Designing a minibinder against Steroidobacter hemerythrin

An exposed leucine, flanked by charged side chains on a helix, marks the binding site on this hemerythrin from Steroidobacter. The binding outcomes and structures below all come from computation, not experiment.

Target sequence: MTLFTWDSKKYDVLVEDMNHQHHLIVDAMNALYDRSHAGAGKVELTRLLQHLETITVRHFREEEAMLARQHYPQVEIHKGIHARLLKELAAHKQEFAAGPGVFTKEFFDYLELWLRSHIMHIDRKYGEHFAQEAKKEHRKAG

Starting binder, 86 residues: MSSSFLSSSELRRLIPLFVRFFLFMDRFYNGNDFDFFSDDFDEDEISSYEDYFYSFFKRKGPKSKDEMFDLFFELMDELLEERRRR

The two are predicted to dock like this:
Amino acid sequence: MTLFTWDSKKYDVLVEDMNHQHHLIVDAMNALYDRSHAGAGKVELTRLLQHLETITVRHFREEEAMLARQHYPQVEIHKGIHARLLKELAAHKQEFAAGPGVFTKEFFDYLELWLRSHIMHIDRKYGEHFAQEAKKEHRKAG
Amino acid sequence: MSSSFLSSSELRRLIPLFVRFFLFMDRFYNGNDFDFFSDDFDEDEISSYEDYFYSFFKRKGPKSKDEMFDLFFELMDELLEERRRR
């Protein structure tokens, strides 16, 4: 059983490099979920959570660079959302390290809200923006 | 026989997360001066939105998580727009 079933249509943000990076994050979240529910120990779960954080930080850095390069009008809002999500993830990581090594259902609800809102809603907006800008450039060039 | 996706207890667990996310997004899109690390939301405002969201989801009766999140995003966008016009 996985937390997410990857769906290339549903999770499409219209930017293939970002779709690929999102898929890696989804795989990391699913691994964390599956191993947690299989009763994996604190050491393994700590490594999986650290991996999720590492690839998320890298993804956010690359996404923000792409948005800035393309002059996305809402790039500063996007960066603020990323900073808040990273702070919340770091707080969850700290709580897990101090605790008995068991994730709550509320933690996975948080991850699901975070992922769905980010990919299917917030990130989709930049893909739609770039598709619209590409149509404007074609009309100018033609 | 397929069972209902959402129980009252599941809604009660999820609704606070939805409302807090909505209010967080409201600060980013509509705030004049904001601290995106602050969680000092007005408790009466939170409670009012929790009641509103609960009634909304009970009425809509989503059959899957995908449908539930689609409804949440539609509701959130409408609320964000209404607050922007103030």
């Amino acid at each position: 059983m996985t937390l997410f079933t990857w769906d290339s249509k549903k999770y499409d943000v219209l930017v293939e490099d970002m779709n690929h990076q999102h898929h890696l994050i989804v795989d990391a979240m699913n691994a964390l979920y599956d191993r947690s529910h299989a009763g994996a120990g604190k050491v393994e779960l700590t490594r999986l959570l650290q991996h999720l954080e590492t690839i998320t930080v890298r993804h956010f850095r690359e996404e923000e660079a792409m948005l800035a390069r393309q002059h996305y009008p809402q790039v500063e809002i996007h960066k603020g959302i990323h900073a808040r999500l990273l702070k919340e993830l770091a707080a969850h990581k700290q709580e897990f390290a101090a605790g008995p090594g068991v994730f709550t259902k509320e933690f996975f609800d948080y991850l699901e809200l975070w992922l769905r809102s980010h990919i299917m809603h917030i990130d989709r907006k930049y893909g739609e923006h770039f598709a619209q800008e590409a149509k404007k450039e074609h009309r100018k060039a033609g | 026989m397929s069972s209902s996706f959402l129980s009252s207890s599941e809604l009660r667990r999820l609704i606070p997360l939805f409302v807090r996310f909505f209010l967080f997004m409201d600060r980013f899109y509509n705030g004049n001066d904001f601290d995106f690390f602050s969680d000092d939301f007005d408790e009466d405002e939170i409670s009012s939105y929790e009641d509103y969201f609960y009634s909304f989801f009970k009425r809509k009766g989503p059959k899957s998580k995908d449908e539930m999140f689609d409804l949440f995003f539609e509701l959130m966008d409408e609320l964000l727009e209404e607050r922007r016009r103030r």

That leucine is target L113. The binder covers it and its neighbors with helices 1 and 3, while the far end of helix 1 and the following loop reach the target stretch from I77 to K87. Each design is compared with its parent, the best design so far. Residues belong to the binder unless marked as the target's.

1. Status of L14T/L17I/F36I: predicted affinity diminished versus the parent. On helix 1, T14 loses the leucine's contact with target D109, and I17 moves from that aspartate to target L113. In the loop, I36 keeps the backbone hydrogen bond to target R84 and adds packing on target G80. Uncovering the aspartate may cost something, but the substitutions cannot be separated.

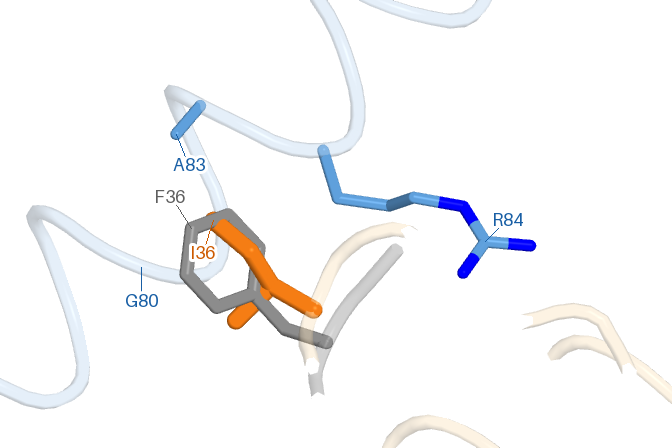
F36I beside target G80, A83 and R84, with the old side chain gray, the new one orange and target residues blue. In every panel, a dashed line is a polar contact in that particular model; only those that persist from model to model count as bonds in the text.

2. Introduce R13V/F28M/D66N and the result is no real shift in predicted binding. V13 gives up a salt bridge to target D109 but also escapes the like charge of target K105. M28 covers target I77, G80 and I81 as the ring did. On helix 3, N66 trades salt bridges to target K10 and R116 for a hydrogen bond to the latter, while D70 picks up the lysine. These exchanges may cancel, and the parent stays.

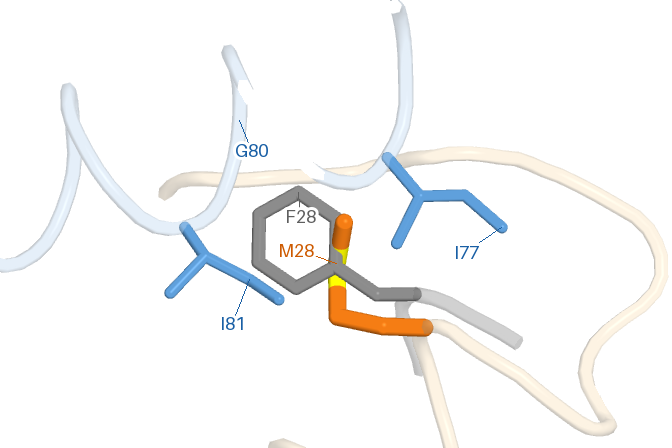
F28M with target I77, G80 and I81.

3. The F28G/F69I variant is expected to bind less strongly than the parent. Glycine has no side chain to cover target I77, G80 and I81. On helix 3, I69 keeps target L113 and R116 but exchanges target E112 for S117, and F21 loses its packing as well. Lost nonpolar cover at either position could explain the decline.

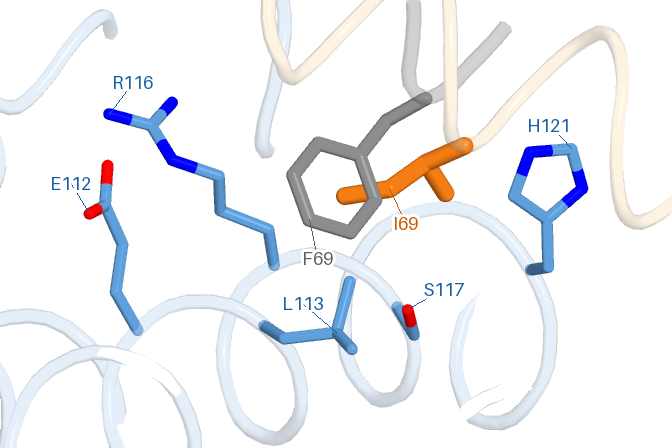
F69I with target E112, L113, R116, S117 and H121.

4. According to the model, F18L/K65F/F69Y leaves binding essentially unaffected. L18 only grazes target L113, though L17 now packs there, and F65 forfeits the salt bridge to target E112. Y69 preserves the ring's packing on target E112, L113 and R116. Either the losses are cheap or the tyrosine offsets them; nothing is carried forward.

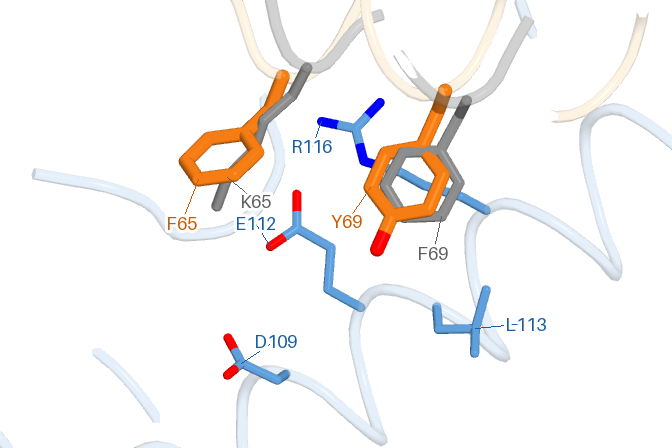
F69Y and K65F with target D109, E112, L113 and R116.

5. Status of L14N/F69Y: predicted affinity retained, with no change of parent. N14 loses contact with target D109. Y69 packs on target L113 and R116 and hydrogen-bonds to the leucine's backbone, which a phenylalanine side chain cannot do. The new bond may balance the lost packing.

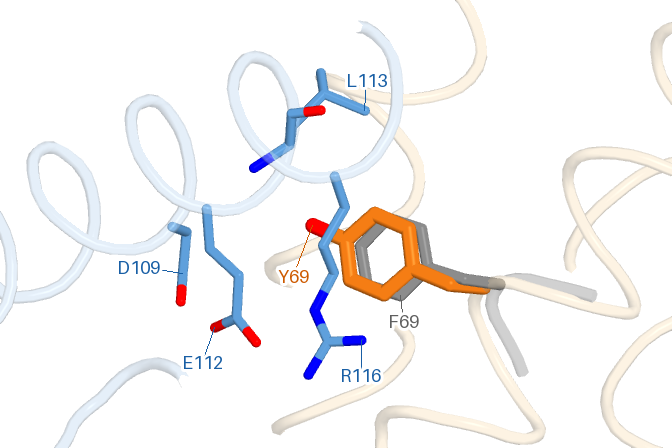
F69Y with target D109, E112, L113 and R116.

6. With S38D/F72W, computed binding holds level and the parent stays. Loop residue 38 only brushes target R84 in either form. On helix 3, the larger W72 turns a glancing contact with target L113 into packing and hydrogen-bonds to target S117. F21 meanwhile loses that leucine, so one ring may simply be replacing another.

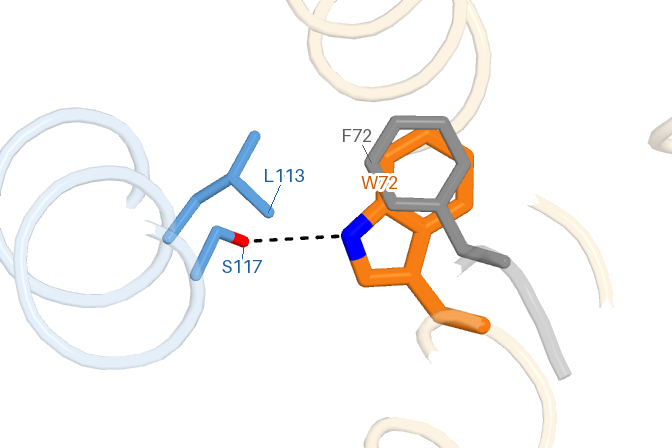
F72W with target L113 and S117.

7. The F21L/F69M variant appears in the model to bind less strongly than the parent. L21 still packs on target L113 and S117 and adds target W114. M69 keeps target L113 and R116, but it and K65 both stop packing on target E112. Aliphatic chains may cover this surface less well than the flat rings they replace.

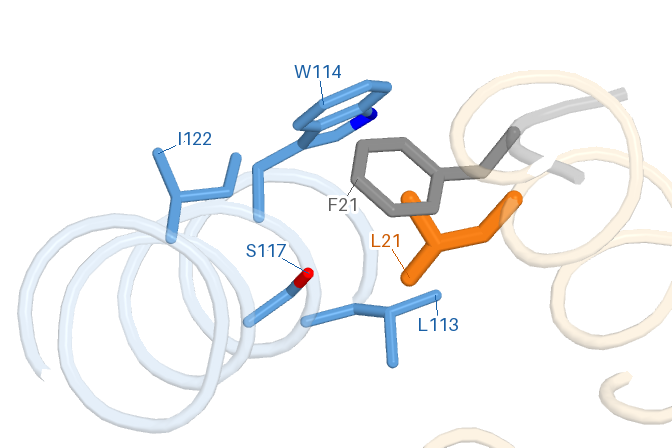
F21L with target L113, W114, S117 and I122.

8. In the prediction, F18H/F37Y/F69I decreases binding. H18 stays on target L113 but is more polar. In the loop, Y37 leaves target A83, keeps target K87 and gains a backbone hydrogen bond to it. I69 holds target E112 and R116 but loses L113. Poorer nonpolar cover of that leucine is a plausible cause.

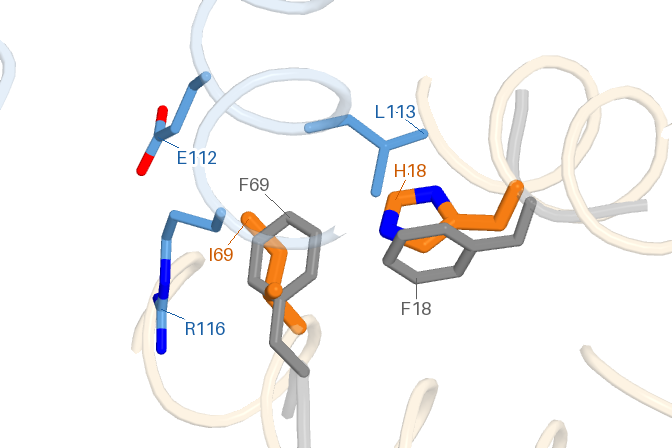
F69I and F18H with target E112, L113 and R116.

9. Status of F21Y/D39L/F69E: modelled affinity diminished. Y21 exchanges target S117 for W114, and L39 replaces the loop's salt bridge to target R84 with packing. E69 forms a salt bridge to target R116 and a hydrogen bond to target S117, but leaves target L113 and sits near the like charge of target E112. The polar gains seem not to repay the losses.

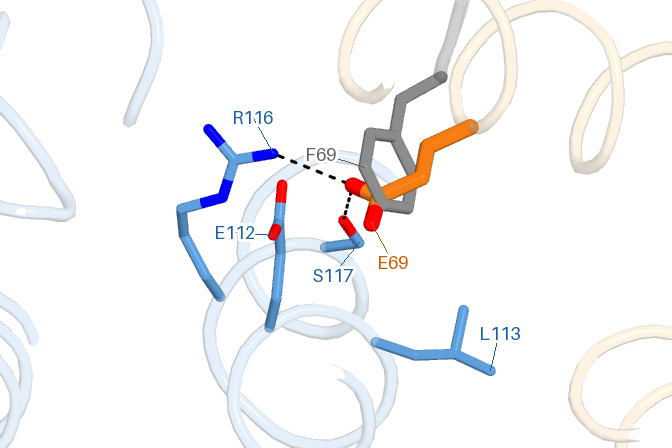
F69E with target E112, L113, R116 and S117.

10. Introduce F28L/F36P/K65R and predicted binding improves, making this the new parent. L28 covers target I77, G80 and I81 with a smaller side chain. P36 loses the backbone hydrogen bond to target R84, though proline may stiffen the loop. The broad guanidinium of R65 bridges both target D109 and E112, where lysine reached only the glutamate. Any of these could contribute.

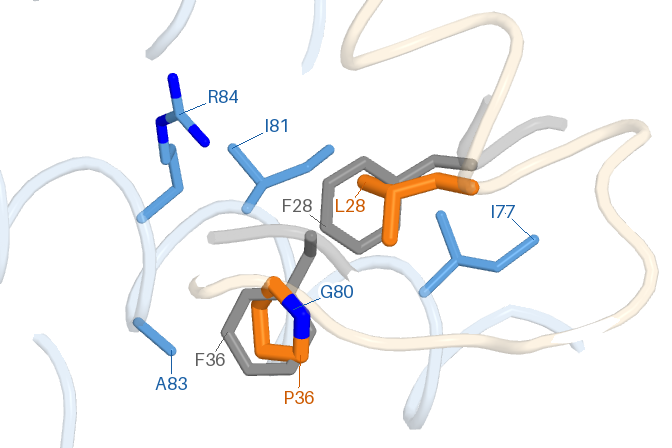
F28L and F36P with target I77, G80, I81, A83 and R84.

11. The F24Q/F34Y/R65K variant is predicted to bind about as strongly as the parent, which stays. On helix 1, Q24 leaves target I81, keeps target R84 and hydrogen-bonds to target E88. Loop residue 34 makes no lasting contact in either form. K65 drops the bridge to target D109, which suggests that arginine alone does not explain the previous gain.

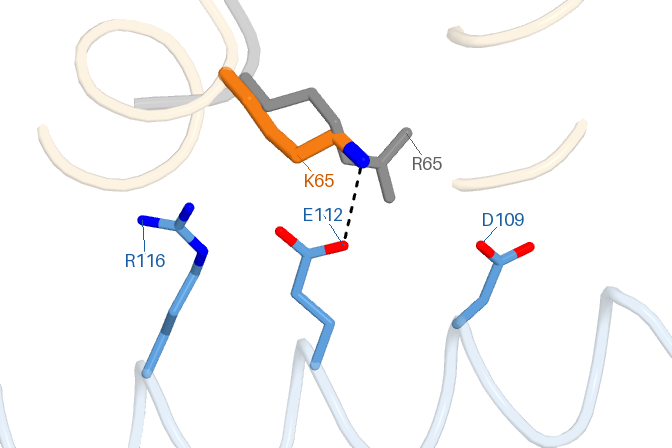
R65K with target D109, E112 and R116.

12. According to the model, F69I/F72L decreases binding. I69 keeps target L113 and R116 but loses E112, and L72 gives up a faint contact with target L113. Farther away, M25 leaves target I81 and L28 leaves target I77 and G80. The helix 3 rings may help set how the whole binder sits.

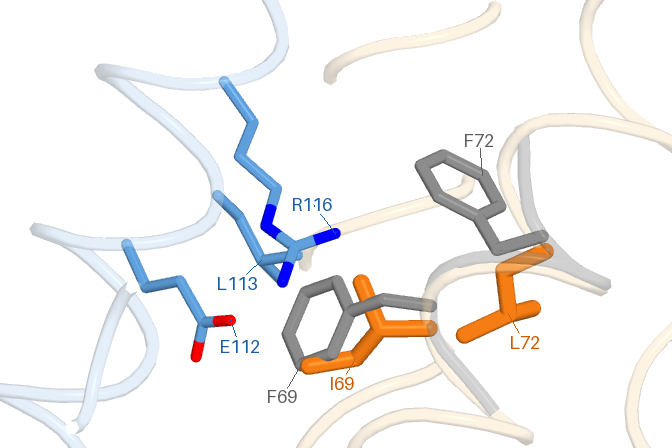
F69I and F72L with target E112, L113 and R116, the old binder laid onto the new pose.

13. Status of L17Y/Y29H: predicted affinity diminished. Y17 moves from target D109 to L113, while F21 loses that leucine, perhaps crowded out by the new ring. H29 no longer packs on target I77, and M25 and L28 lose target I81 and G80, respectively. Helix 1 seems to sit less snugly on both nonpolar patches.

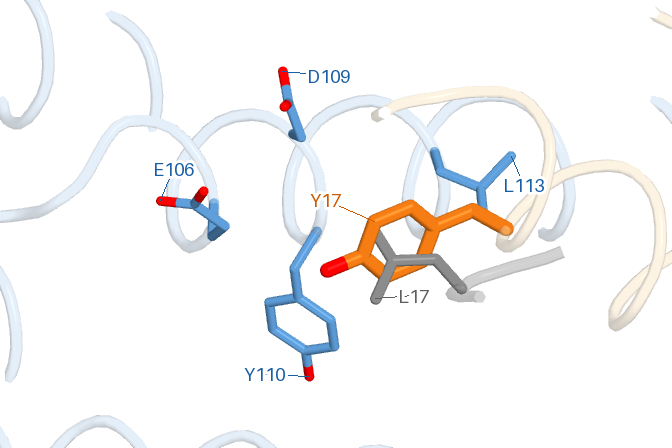
L17Y with target E106, D109, Y110 and L113.

14. Introduce L17I/F37L and computed binding does not shift, so the parent stays. I17 again moves from target D109 to L113. L37 packs on target A83 and K87 and keeps the backbone hydrogen bond to the lysine. A ring appears unnecessary here, and L17I alone looks an unlikely cause of the decline in design 1.

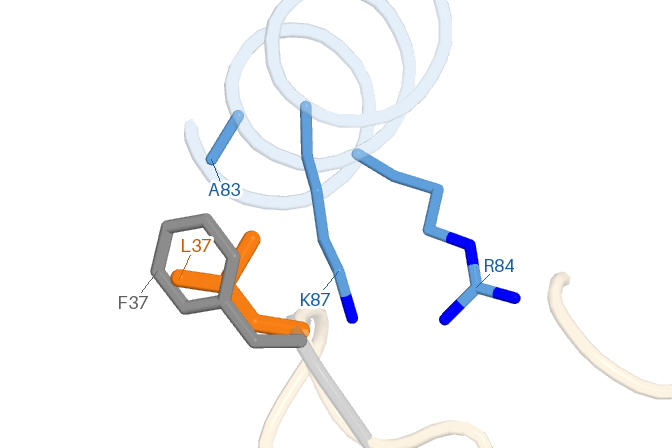
F37L with target A83, R84 and K87.

15. The F18Y/F24E/R65E variant is expected to bind about as strongly as the parent and is not kept. Y18 stays on target L113. E24 leaves target I81 and, along with D35, forms a salt bridge to target R84 as D39 lets go. E65 loses its bridges to target D109 and E112 and lies near the latter's like charge, but pairs with target R116. Having both charges nearby may explain why a reversal is tolerated.

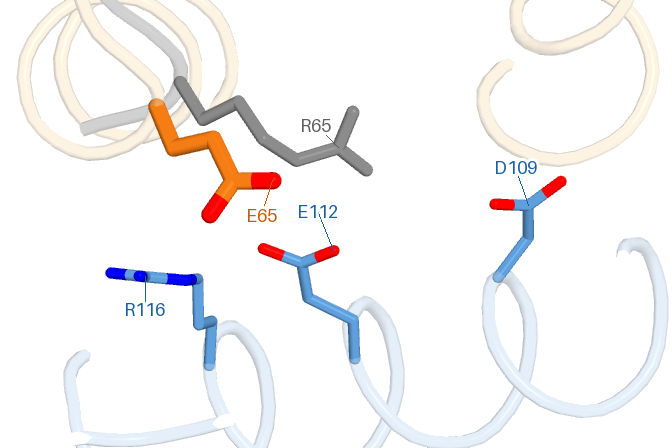
R65E with target D109, E112 and R116.

16. In the model, R12E/F69Y increases binding, and this design becomes the parent. Residue 12 on helix 1 has no lasting target contact in either form. Y69 keeps the packing on target E112, L113 and R116 and adds the hydrogen bond to the leucine's backbone, while F34 settles on target E76 and I77. Tyrosine is the likelier contributor, although designs 4 and 5 carried it without a net gain and a longer-range charge effect from E12 remains possible.

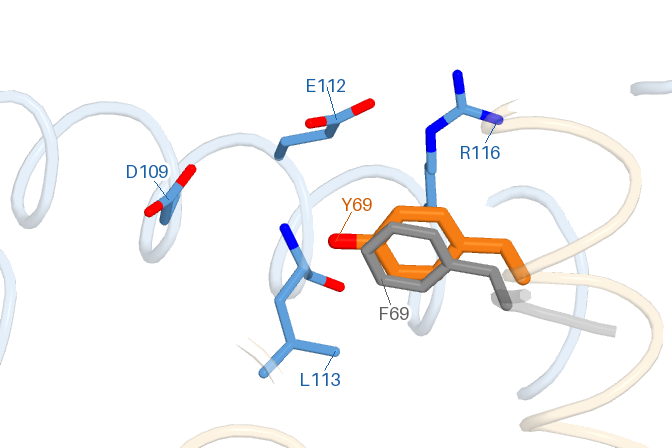
F69Y with target D109, E112, L113 and R116.

17. Status of S4R/F41P/Y69F: predicted affinity diminished. Loop positions 4 and 41 make no steady target contact before or after. F69 packs as tyrosine did but lacks its hydrogen bond. S38 and D39 also release target R84, which D40 takes up. Either the missing hydroxyl or a loop reshaped by proline could be responsible.

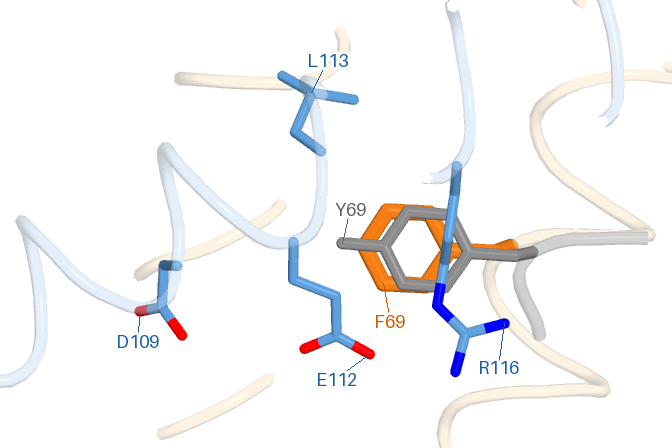
Y69F with target D109, E112, L113 and R116.

18. Introduce F41P/D51E/Y69F and predicted binding declines. Neither P41 nor E51, on helix 2, engages the target. F69 again lacks the hydrogen bond to target L113, and P36, S38 and D39 lose their polar links to target R84. This fits a useful hydroxyl, but F41P accompanies both reversions, so the cause remains open.

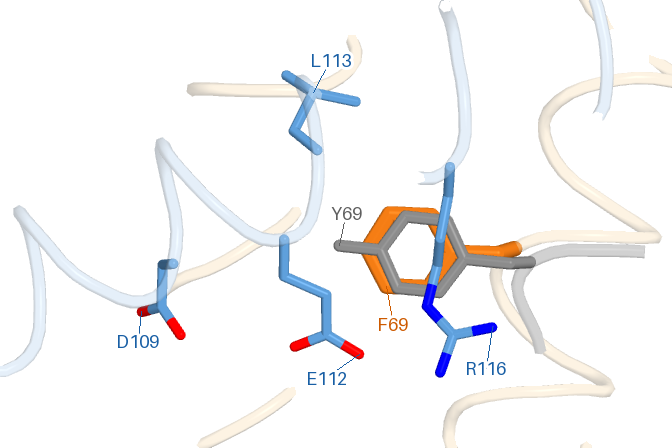
Y69F with target D109, E112, L113 and R116.

19. The R13E/M25S/F73K variant is computed to bind less strongly than the parent. E13 pairs with target K105 but now faces the like charge of target D109. The small, polar S25 loses target I81 and I122. On helix 3, K73 keeps only target M120, where the ring also covered target R116, S117 and H121. Lost packing probably matters more than the exchange of charges.

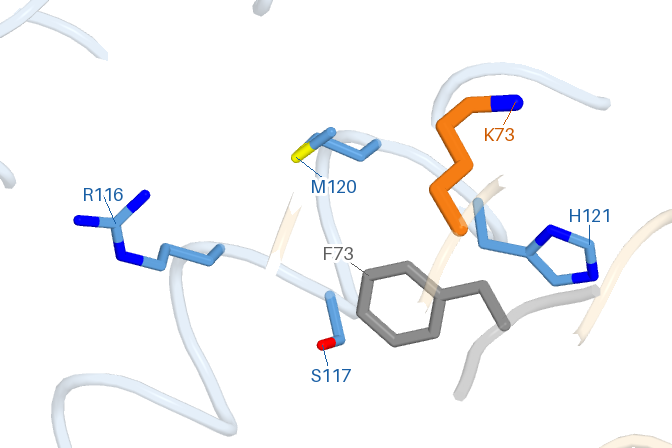
F73K with target R116, S117, M120 and H121.

Design 16 is the best overall. It carries R12E/F28L/F36P/K65R/F69Y, is predicted to bind more strongly than the starting binder, and has a confidently modelled interface.

Final sequence: MSSSFLSSSELERLIPLFVRFFLFMDRLYNGNDFDPFSDDFDEDEISSYEDYFYSFFKRKGPKSRDEMYDLFFELMDELLEERRRR

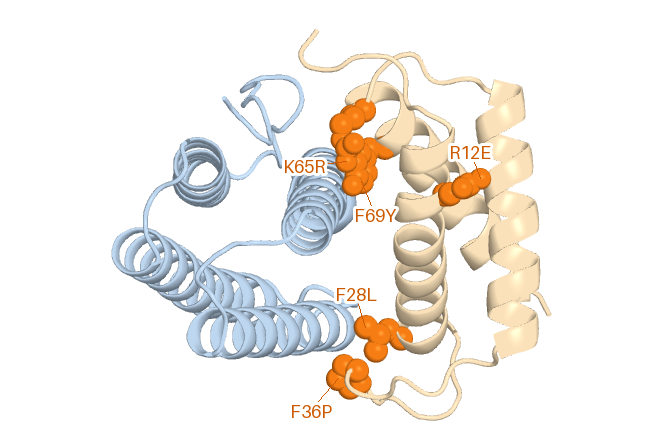
The final complex, with the target pale blue, the binder pale orange and side chains that differ from the start as orange spheres.

The predictions favor broad nonpolar cover of target L113 and its neighbors, supplied by L17, F18, F21, Y69, F72 and F73. The clearest preference is for an aromatic ring at binder position 69, lying across target E112, L113 and R116, ideally a tyrosine that can hydrogen-bond to the leucine's backbone. Every design with isoleucine, methionine or glutamate there is predicted to bind less well, though always alongside other substitutions.

Around target I77, G80, I81 and I122, the predictions favor hydrophobic side chains of some bulk: methionine at binder position 25, leucine, methionine or phenylalanine at 28, and tyrosine at 29. In the loop, they favor phenylalanine or leucine at 37 against target A83 and K87, and backbone hydrogen bonds plus an acidic partner for target R84.

The charged rim appears more forgiving, with arginine at binder position 65 suiting target D109 and E112 but proving replaceable. The changes to avoid, judging from these combined substitutions, are removing the rings at 21, 69 or 73, placing tiny side chains at 25 or 28, crowding position 17 with a ring, and loosening the loop's hold on target R84.